The target is a cytoplasmic protein from Enterobacterales.

Target sequence: MELNLNTWLVGLSVDVGGTEMMVYYLVSASDLAQAEAGVLEMGRTWWPSLQREDDRHRWEYAAGVVWFNSIVLLDDVENSILRGLKFLDAWTVTGAPDAPVLRDEWGNDWRDITR

Starting nanobody, numbered sequentially along the chain: EVQLVESGGGLVQPGGSLRLSCAASGRYADQPIMAWYRQAPGKGRELVAGIFTFGRLFYADSVKGRFTISRDNAKNTLYLQMNSLRPEDTAVYYCVADTRFNLAIDPSPEEPYKYWGQGTLVTVSS

Predicted complex (target, then binder):
């Protein structure tokens, strides 16, 4: 890897039928603004047919509600440990700020998996 | 590791203006939370203004309309423009940064922020 990306641990809350859960992702990007663009993409495409988004990054769907909960910049040790556990999906954000592209370790596109 | 270096403090008359700067450096300078705290002599630390994730801003009631916080992401520099300064704004101003943000927790003066600068003194005196 020729470039040093930063990695964030991103927490989203998901409520389906009154049952709330936390979902965590590793998100790698060149800077915070790009990581944030990736988080917005995740929320806006979590399920088909987004109905509403508010200014607190809450995304309402027929199936339920998703909202941004937390973002934590990881140092190299934290990143290595969390990746080593192998149960968190890791996504790298690239592309323009208004058209982010999220790809996992195997090259899958976020939009193709979440459909 | 993040290093925060404040500058721009000094002596100013009431009604005057100052612009504080905080240069962030190091591998983890791109922190999701950056803010200004102040501590007047004999008083506790007070959160003055903050920039949080997605550009969300916070201002203490005592400074709303007079102070403006901003961040130059290309330079990793946080600014505090202080206008209409009053004697009660006299304090040591600290630049702070933290890696965490939780929507359920508002910033508070008692929050142990991970990174703190050395402080820059602002004195407002007639």
């Amino acid at each position: 890897m020729e470039l040093n990306l930063n990695t964030w641990l991103v927490g989203l809350s998901v409520d389906v039928g009154g049952t709330e859960m936390m979902v965590y992702y590793l998100v790698s990007a060149s800077d915070l603004a790009q990581a944030e663009a990736g988080v917005l993409e995740m929320g806006r495409t979590w399920w088909p047919s987004l109905q509403r988004e508010d200014d607190r990054h809450r995304w309402e769907y027929a199936a339920g509600v998703v909202w941004f909960n937390s973002i934590v910049l990881l140092d190299d040790v934290e990143n290595s440990i969390l990746r080593g556990l192998k149960f968190l999906d890791a996504w790298t954000v690239t592309g323009a700020p208004d058209a982010p592209v999220l790809r996992d370790e195997w090259g899958n596109d976020w939009r193709d998996i979440t459909r | 590791e993040v290093q925060l270096v404040e500058s721009g403090g000094g002596l100013v008359q009431p009604g005057g203006s100052l612009r504080l700067s905080c240069a962030a450096s190091g591998r983890y300078a791109d922190q999701p939370i950056m803010a200004w705290y102040r501590q007047a002599p004999g008083k506790g630390r007070e959160l003055v203004a903050g920039i949080f994730t997605f550009g969300r801003l916070f201002y203490a009631d005592s400074v709303k309309g007079r102070f403006t916080i901003s961040r130059d992401n290309a330079k990793n520099t946080l600014y505090l423009q202080m206008n209409s300064l009053r004697p009660e704004d006299t304090a040591v101003y600290y630049c702070v940064a933290d890696t965490r943000f939780n929507l359920a927790i508002d910033p508070s003066p008692e929050e142990p922020y991970k990174y703190w600068g050395q402080g820059t003194l602002v004195t407002v005196s007639s």

All structures and outcomes described here come from computation, and none has been measured by experiment.

## Step 1: R27K

For binding to the target, R27K is predicted to be neutral. In the starting design, Arg27 in the binder's CDR1 forms a hydrogen bond with target Asn6 and a salt bridge with target Asp76. Lysine keeps the positive charge on a long side chain, which may be enough here, although the variant is not placed reliably enough to read its contacts. The starting design remains the parent, the best design so far, on which the next change is made.

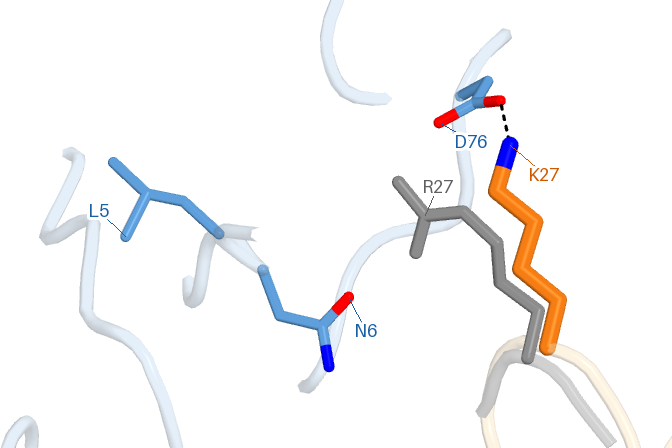
R27K, with the old side chain in gray, the new one in orange, and target Leu5, Asn6 and Asp76 in blue. These views use one predicted model apiece and draw its polar contacts as dashes; the text counts only contacts that most of the models share.

## Step 2: R56S

Under R56S, predicted binding is worse. The binder's Arg56, in CDR2, lies against a target residue that happens also to be Arg56. Removing one of these like charges might seem helpful, but arginines can also stack against each other, and serine is probably too short to replace that packing. This is only an inference, since the variant's pose is uncertain. Arg56 stays.

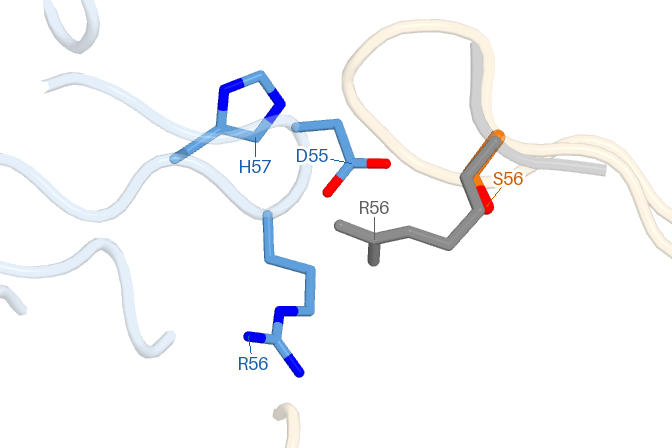
The binder's R56S change beside target Asp55, Arg56 and His57.

## Step 3: R27N and L103I

Relative to the parent, R27N with L103I is likely detrimental to predicted binding. Asparagine lacks the charge that pairs binder Arg27 with target Asp76. In CDR3, Leu103 rests on target Phe68, and isoleucine moves the side-chain branch closer to the backbone. Either change could be responsible, and there is no dependable model of the complex to separate them. Both are dropped.

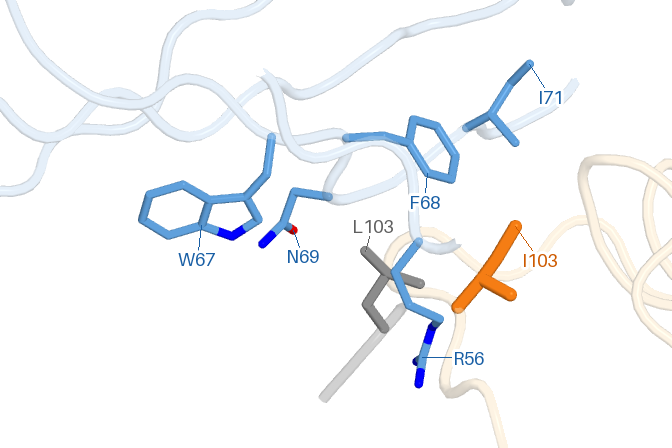
L103I, laid onto the parent's pose, with target Arg56, Trp67, Phe68, Asn69 and Ile71.

## Step 4: T53R

After T53R, the modelled interface is plausibly less stable. Thr53 in CDR2 sits against target Ile71. An arginine could in principle pair with nearby target Glu36, but no trustworthy pose emerges to support that. A reasonable reading is that the long, charged side chain does not fit where threonine does. The parent is kept.

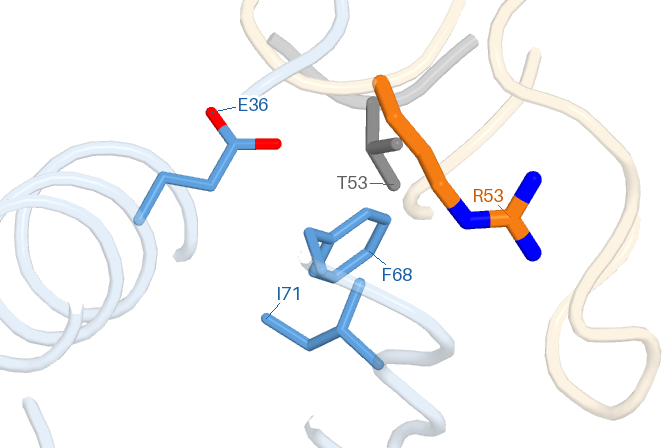
T53R among target Glu36, Phe68 and Ile71.

## Step 5: Q31L

With Q31L applied, binding is predicted to be greatly enhanced. This CDR1 residue only grazes target Leu32 and Leu73, whether it is glutamine or leucine. A nonpolar side chain may suit those neighbours better, but its direct contacts do not explain so large a gain.

The interface also shifts elsewhere. Binder Thr53 gains a hydrogen bond to target Glu36 and packing against Phe68, while binder Tyr28 loses its hydrogen bonds to target Asp76 and binder Pro32 leaves target Leu32. The Q31L variant becomes the parent.

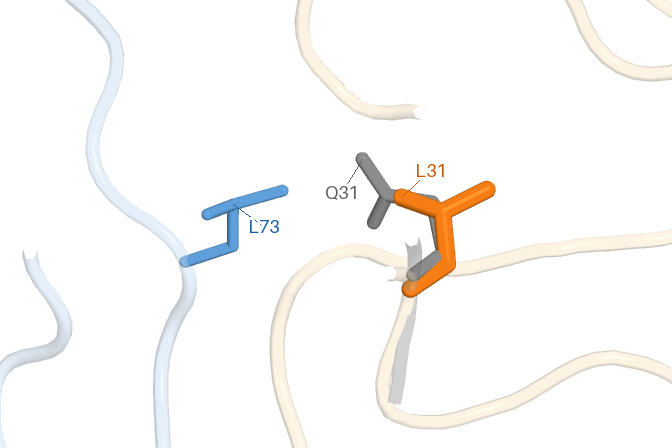
Q31L next to target Leu73.

## Step 6: T53H, R100H and F101H

For predicted binding, the combination of T53H, R100H and F101H is strongly detrimental. In the parent, Thr53 engages target Glu36, Phe68 and Ile71. In CDR3, Arg100 leans on target Val72, and Phe101 covers target Phe68 and Ile71 while pairing its backbone with that of Ile71.

Histidine is bulkier than threonine, shorter than arginine and more polar than phenylalanine, so each position could suffer. The variant cannot be positioned with confidence, and no single change can be blamed. None is kept.

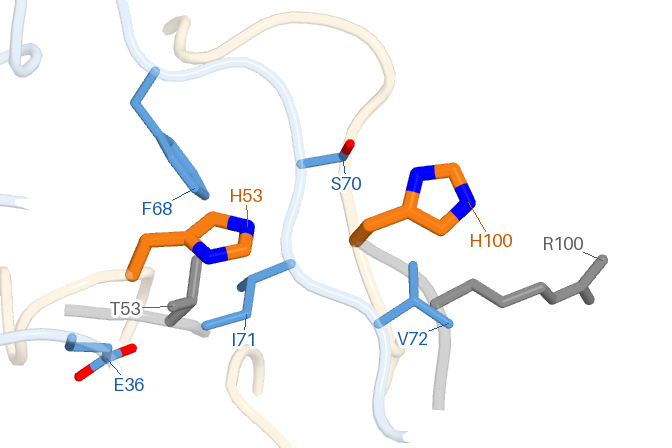
T53H and R100H with target Glu36, Phe68, Ser70, Ile71 and Val72.

## Step 7: T53S

Under T53S, computed binding is worse. Serine keeps threonine's hydroxyl but lacks its methyl group. The hydrogen bond to target Glu36 and the packing on Phe68 and Ile71 give way to faint contact with Glu36 and Ile71, and binder Leu103 no longer packs against target Asn69. In this parent, the methyl may both fill space and orient the hydroxyl. Thr53 is retained.

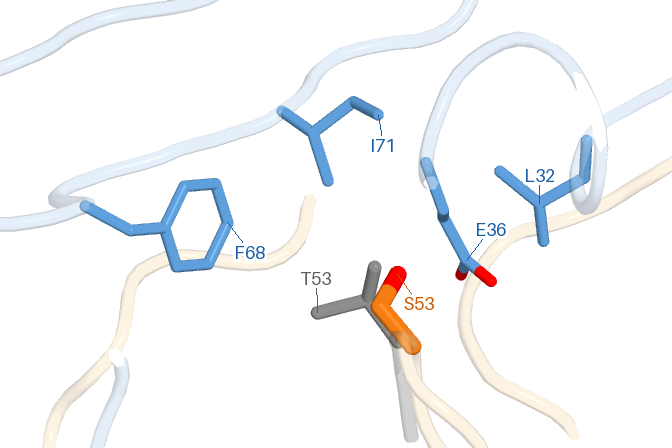
T53S with target Leu32, Glu36, Phe68 and Ile71.

## Step 8: F101S

Compared with the parent, F101S is expected to be detrimental to binding. Serine preserves the backbone hydrogen bond to target Ile71, but the ring's packing against Phe68 and Ile71 disappears. Binder Thr53 also loses its hold on target Glu36 and Phe68. This suggests that the ring both covers a hydrophobic patch and helps seat CDR2 beside it. The change is discarded.

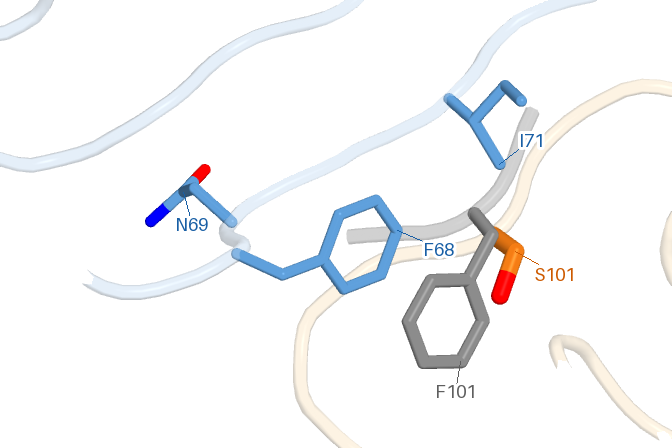
F101S facing target Phe68, Asn69 and Ile71.

## Step 9: T53Y and F101L

After T53Y and F101L, the predicted interface is plausibly far less stable. Both original residues touch target Phe68 and Ile71, so the pair moves aromatic bulk from CDR3 to CDR2 over the same patch. Tyrosine may crowd position 53, and leucine may be a poor substitute for a flat ring. With the pose unresolved, these remain guesses. The parent stands.

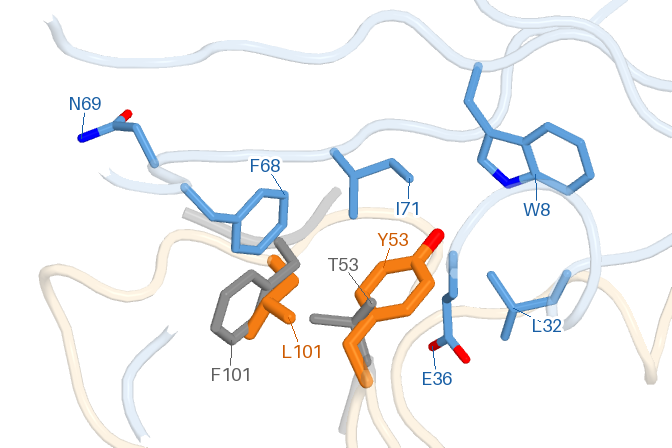
T53Y and F101L with target Trp8, Leu32, Glu36, Phe68, Asn69 and Ile71.

## Step 10: R27K and F101I

With R27K and F101I applied, binding is predicted to be reduced. Lys27 maintains the salt bridge to target Asp76. Ile101 keeps the backbone bond to target Ile71 but, although hydrophobic, fails to pack against Phe68 and Ile71. Binder Thr53 again loses target Glu36 and Phe68, and binder Leu103 loses its packing on target Asn69.

Since R27K alone is about neutral in the starting design, F101I is the likelier cause, which implies that shape matters at position 101. Neither change is carried forward.

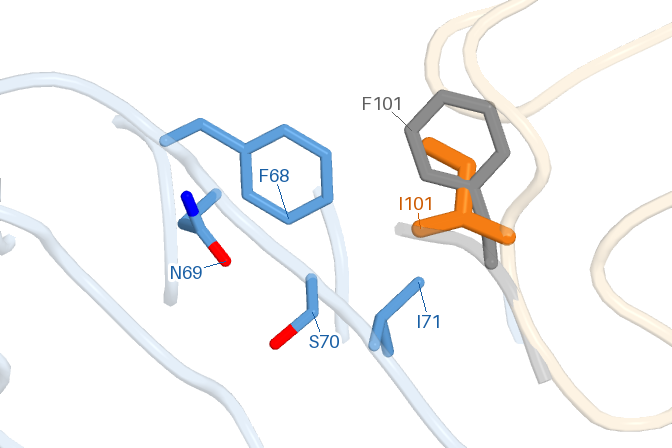
F101I with target Phe68, Asn69, Ser70 and Ile71.

## Step 11: N102Y

For binding to the target, N102Y is computed to be neutral. Asn102 in CDR3 lies against target Ser70, and tyrosine keeps that contact while also reaching Val72. The added contact brings no clear benefit, a reminder that touching more of the target need not improve a design. The parent keeps Asn102.

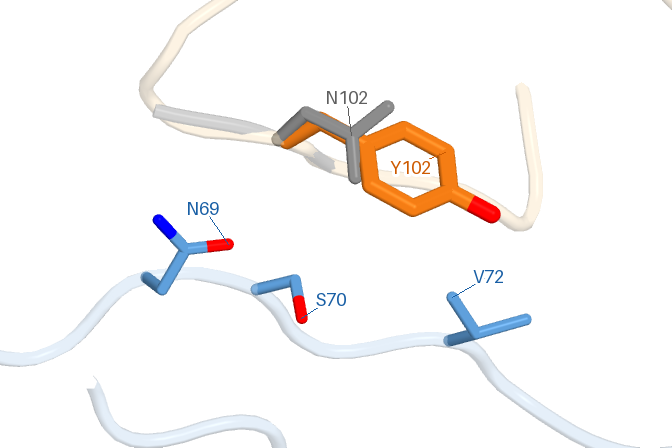
N102Y near target Asn69, Ser70 and Val72.

## Step 12: A29Q, T53S and L103K

Under A29Q, T53S and L103K together, predicted binding is better. Like leucine, Lys103 packs against target Asn69 and pairs with its backbone. It adds packing on target Phe68 and hydrogen bonds to the backbones of target Arg56 and Phe68. Lysine can serve both roles because it has a nonpolar stem and a tip that donates hydrogen bonds.

Ser53 now holds the bond to target Glu36 and the contact with Phe68, though not threonine's packing on Ile71, which binder Pro32 now contacts. Gln29 in CDR1 brushes target Leu32, where alanine has no lasting contact. As T53S alone is unfavourable on this parent, L103K is a plausible source of the gain, but no variant isolates it. All three changes pass into the new parent.

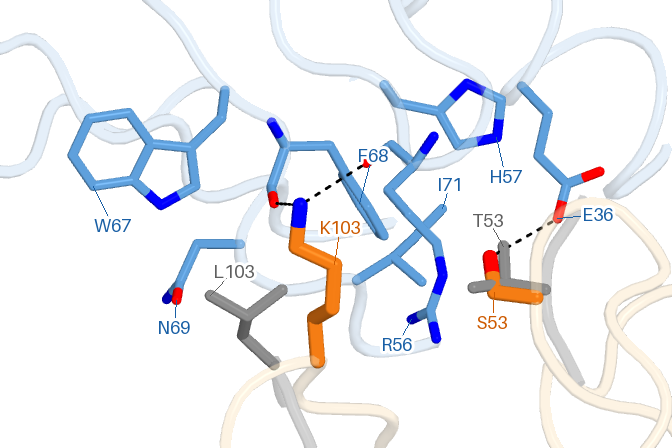
L103K and T53S with target Glu36, Arg56, His57, Trp67, Phe68, Asn69 and Ile71.

## Step 13: Y28I and Q29A

Relative to the parent, Y28I with Q29A is likely to be highly beneficial for predicted binding. Neither tyrosine nor isoleucine at position 28 makes a persistent contact with the target. The restored Ala29 forms a backbone-to-backbone hydrogen bond with target Leu32, which glutamine only brushes. Binder Arg27 trades its hydrogen bond to target Asn6 for one to the backbone of Ser30, while binder Pro32 and Asn102 lose their packing on target Ile71 and Ser70, respectively.

CDR1 appears to settle differently. Ala29 lacks this backbone bond in earlier parents, so Ile28 may help indirectly, but the credit cannot be divided. This variant becomes the parent.

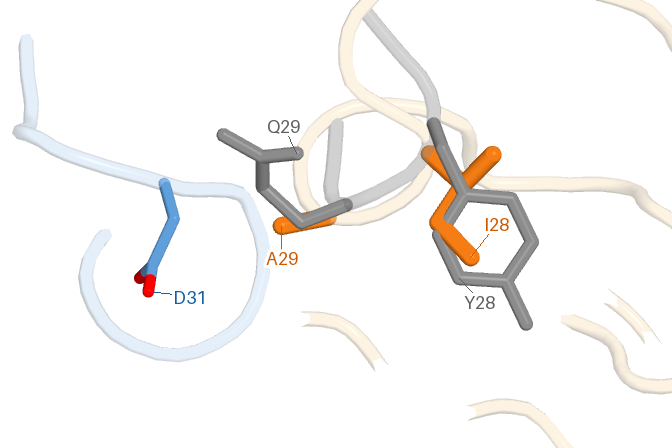
Q29A and Y28I near target Asp31.

## Step 14: F101L and I105V

After F101L and I105V, the modelled interface is plausibly much less stable. Leu101 retains the packing on target Phe68 and Ile71 as well as the backbone bond, and position 105 in CDR3 has no regular contact before or after. The visible loss is the hydrogen bond from binder Ser53 to target Glu36. That echoes steps 8 and 10, but hardly accounts for the size of the drop. Both changes are rejected.

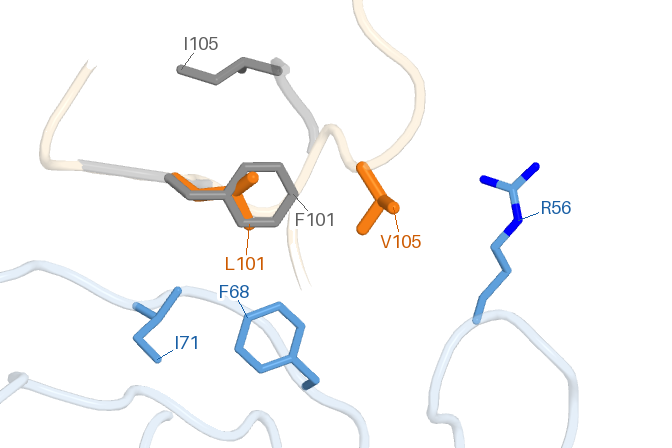
F101L and I105V with target Arg56, Phe68 and Ile71.

## Step 15: L57A and F101L

With L57A and F101L applied, binding is expected to be sharply reduced. Leu57 in CDR2 has no sustained contact with the target, though it may support its own loop, whereas Phe101 lies directly on target Phe68 and Ile71. The variant's placement is too uncertain to interpret. Every variant containing F101L fares far worse than its parent, which casts suspicion on the loss of the ring, although F101L is never tested alone. The parent is unchanged.

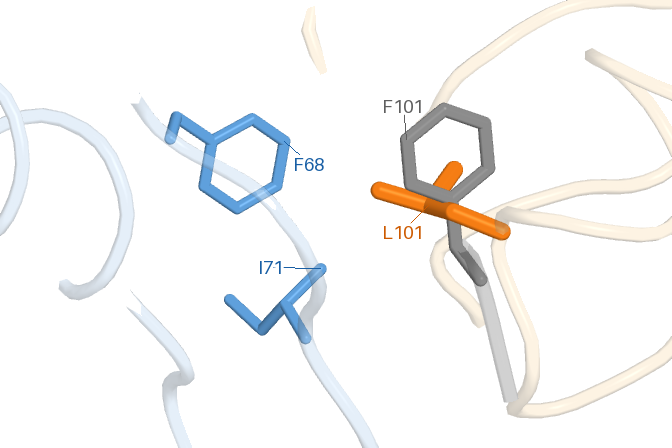
F101L, laid onto the parent's pose, with target Phe68 and Ile71.

## What the predictions favor

The best design overall is that of step 13. It differs from the start by Y28I, Q31L, T53S and L103K, and is predicted to bind far better, with a confidently modelled interface.

Final sequence: EVQLVESGGGLVQPGGSLRLSCAASGRIADLPIMAWYRQAPGKGRELVAGIFSFGRLFYADSVKGRFTISRDNAKNTLYLQMNSLRPEDTAVYYCVADTRFNKAIDPSPEEPYKYWGQGTLVTVSS

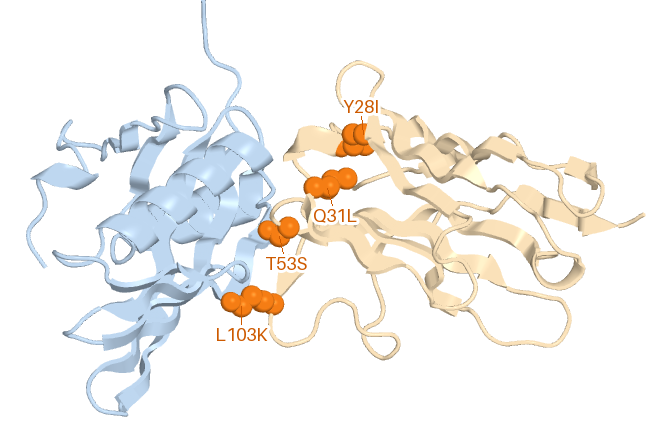
The final complex, with the target in pale blue, the binder in pale orange, and side chains that differ from the start as orange spheres.

The predictions favor a binder that covers the hydrophobic surface around target Phe68 and Ile71. Binder Phe101 lies on both, and every variant that replaces it does worse. Binder Phe54, never varied here, packs against target Glu36, Val39, Leu40, His57 and Phe68. Beside it, position 53 suits a small hydroxyl side chain that can bond to target Glu36. Threonine is preferred in the direct comparison, while serine serves in the final combination.

CDR3 is anchored by backbone hydrogen bonds from Thr99, Phe101 and Lys103 to Leu73, Ile71 and Asn69 on a target strand. Lysine at 103 also reaches the target backbone with its side chain, and binder Arg100 forms a salt bridge with target Glu78. In CDR1, the predictions favor leucine at 31 and isoleucine at 28 together with alanine at 29, while binder Asp30 engages target Asn6, Trp8 and Leu73. Lysine at 27 and tyrosine at 102 appear tolerated, without gain.

The predictions argue against bulky residues at binder position 53, against shortening binder Arg56 to serine merely to remove a like charge, and against exchanging Phe101 for a polar or aliphatic side chain.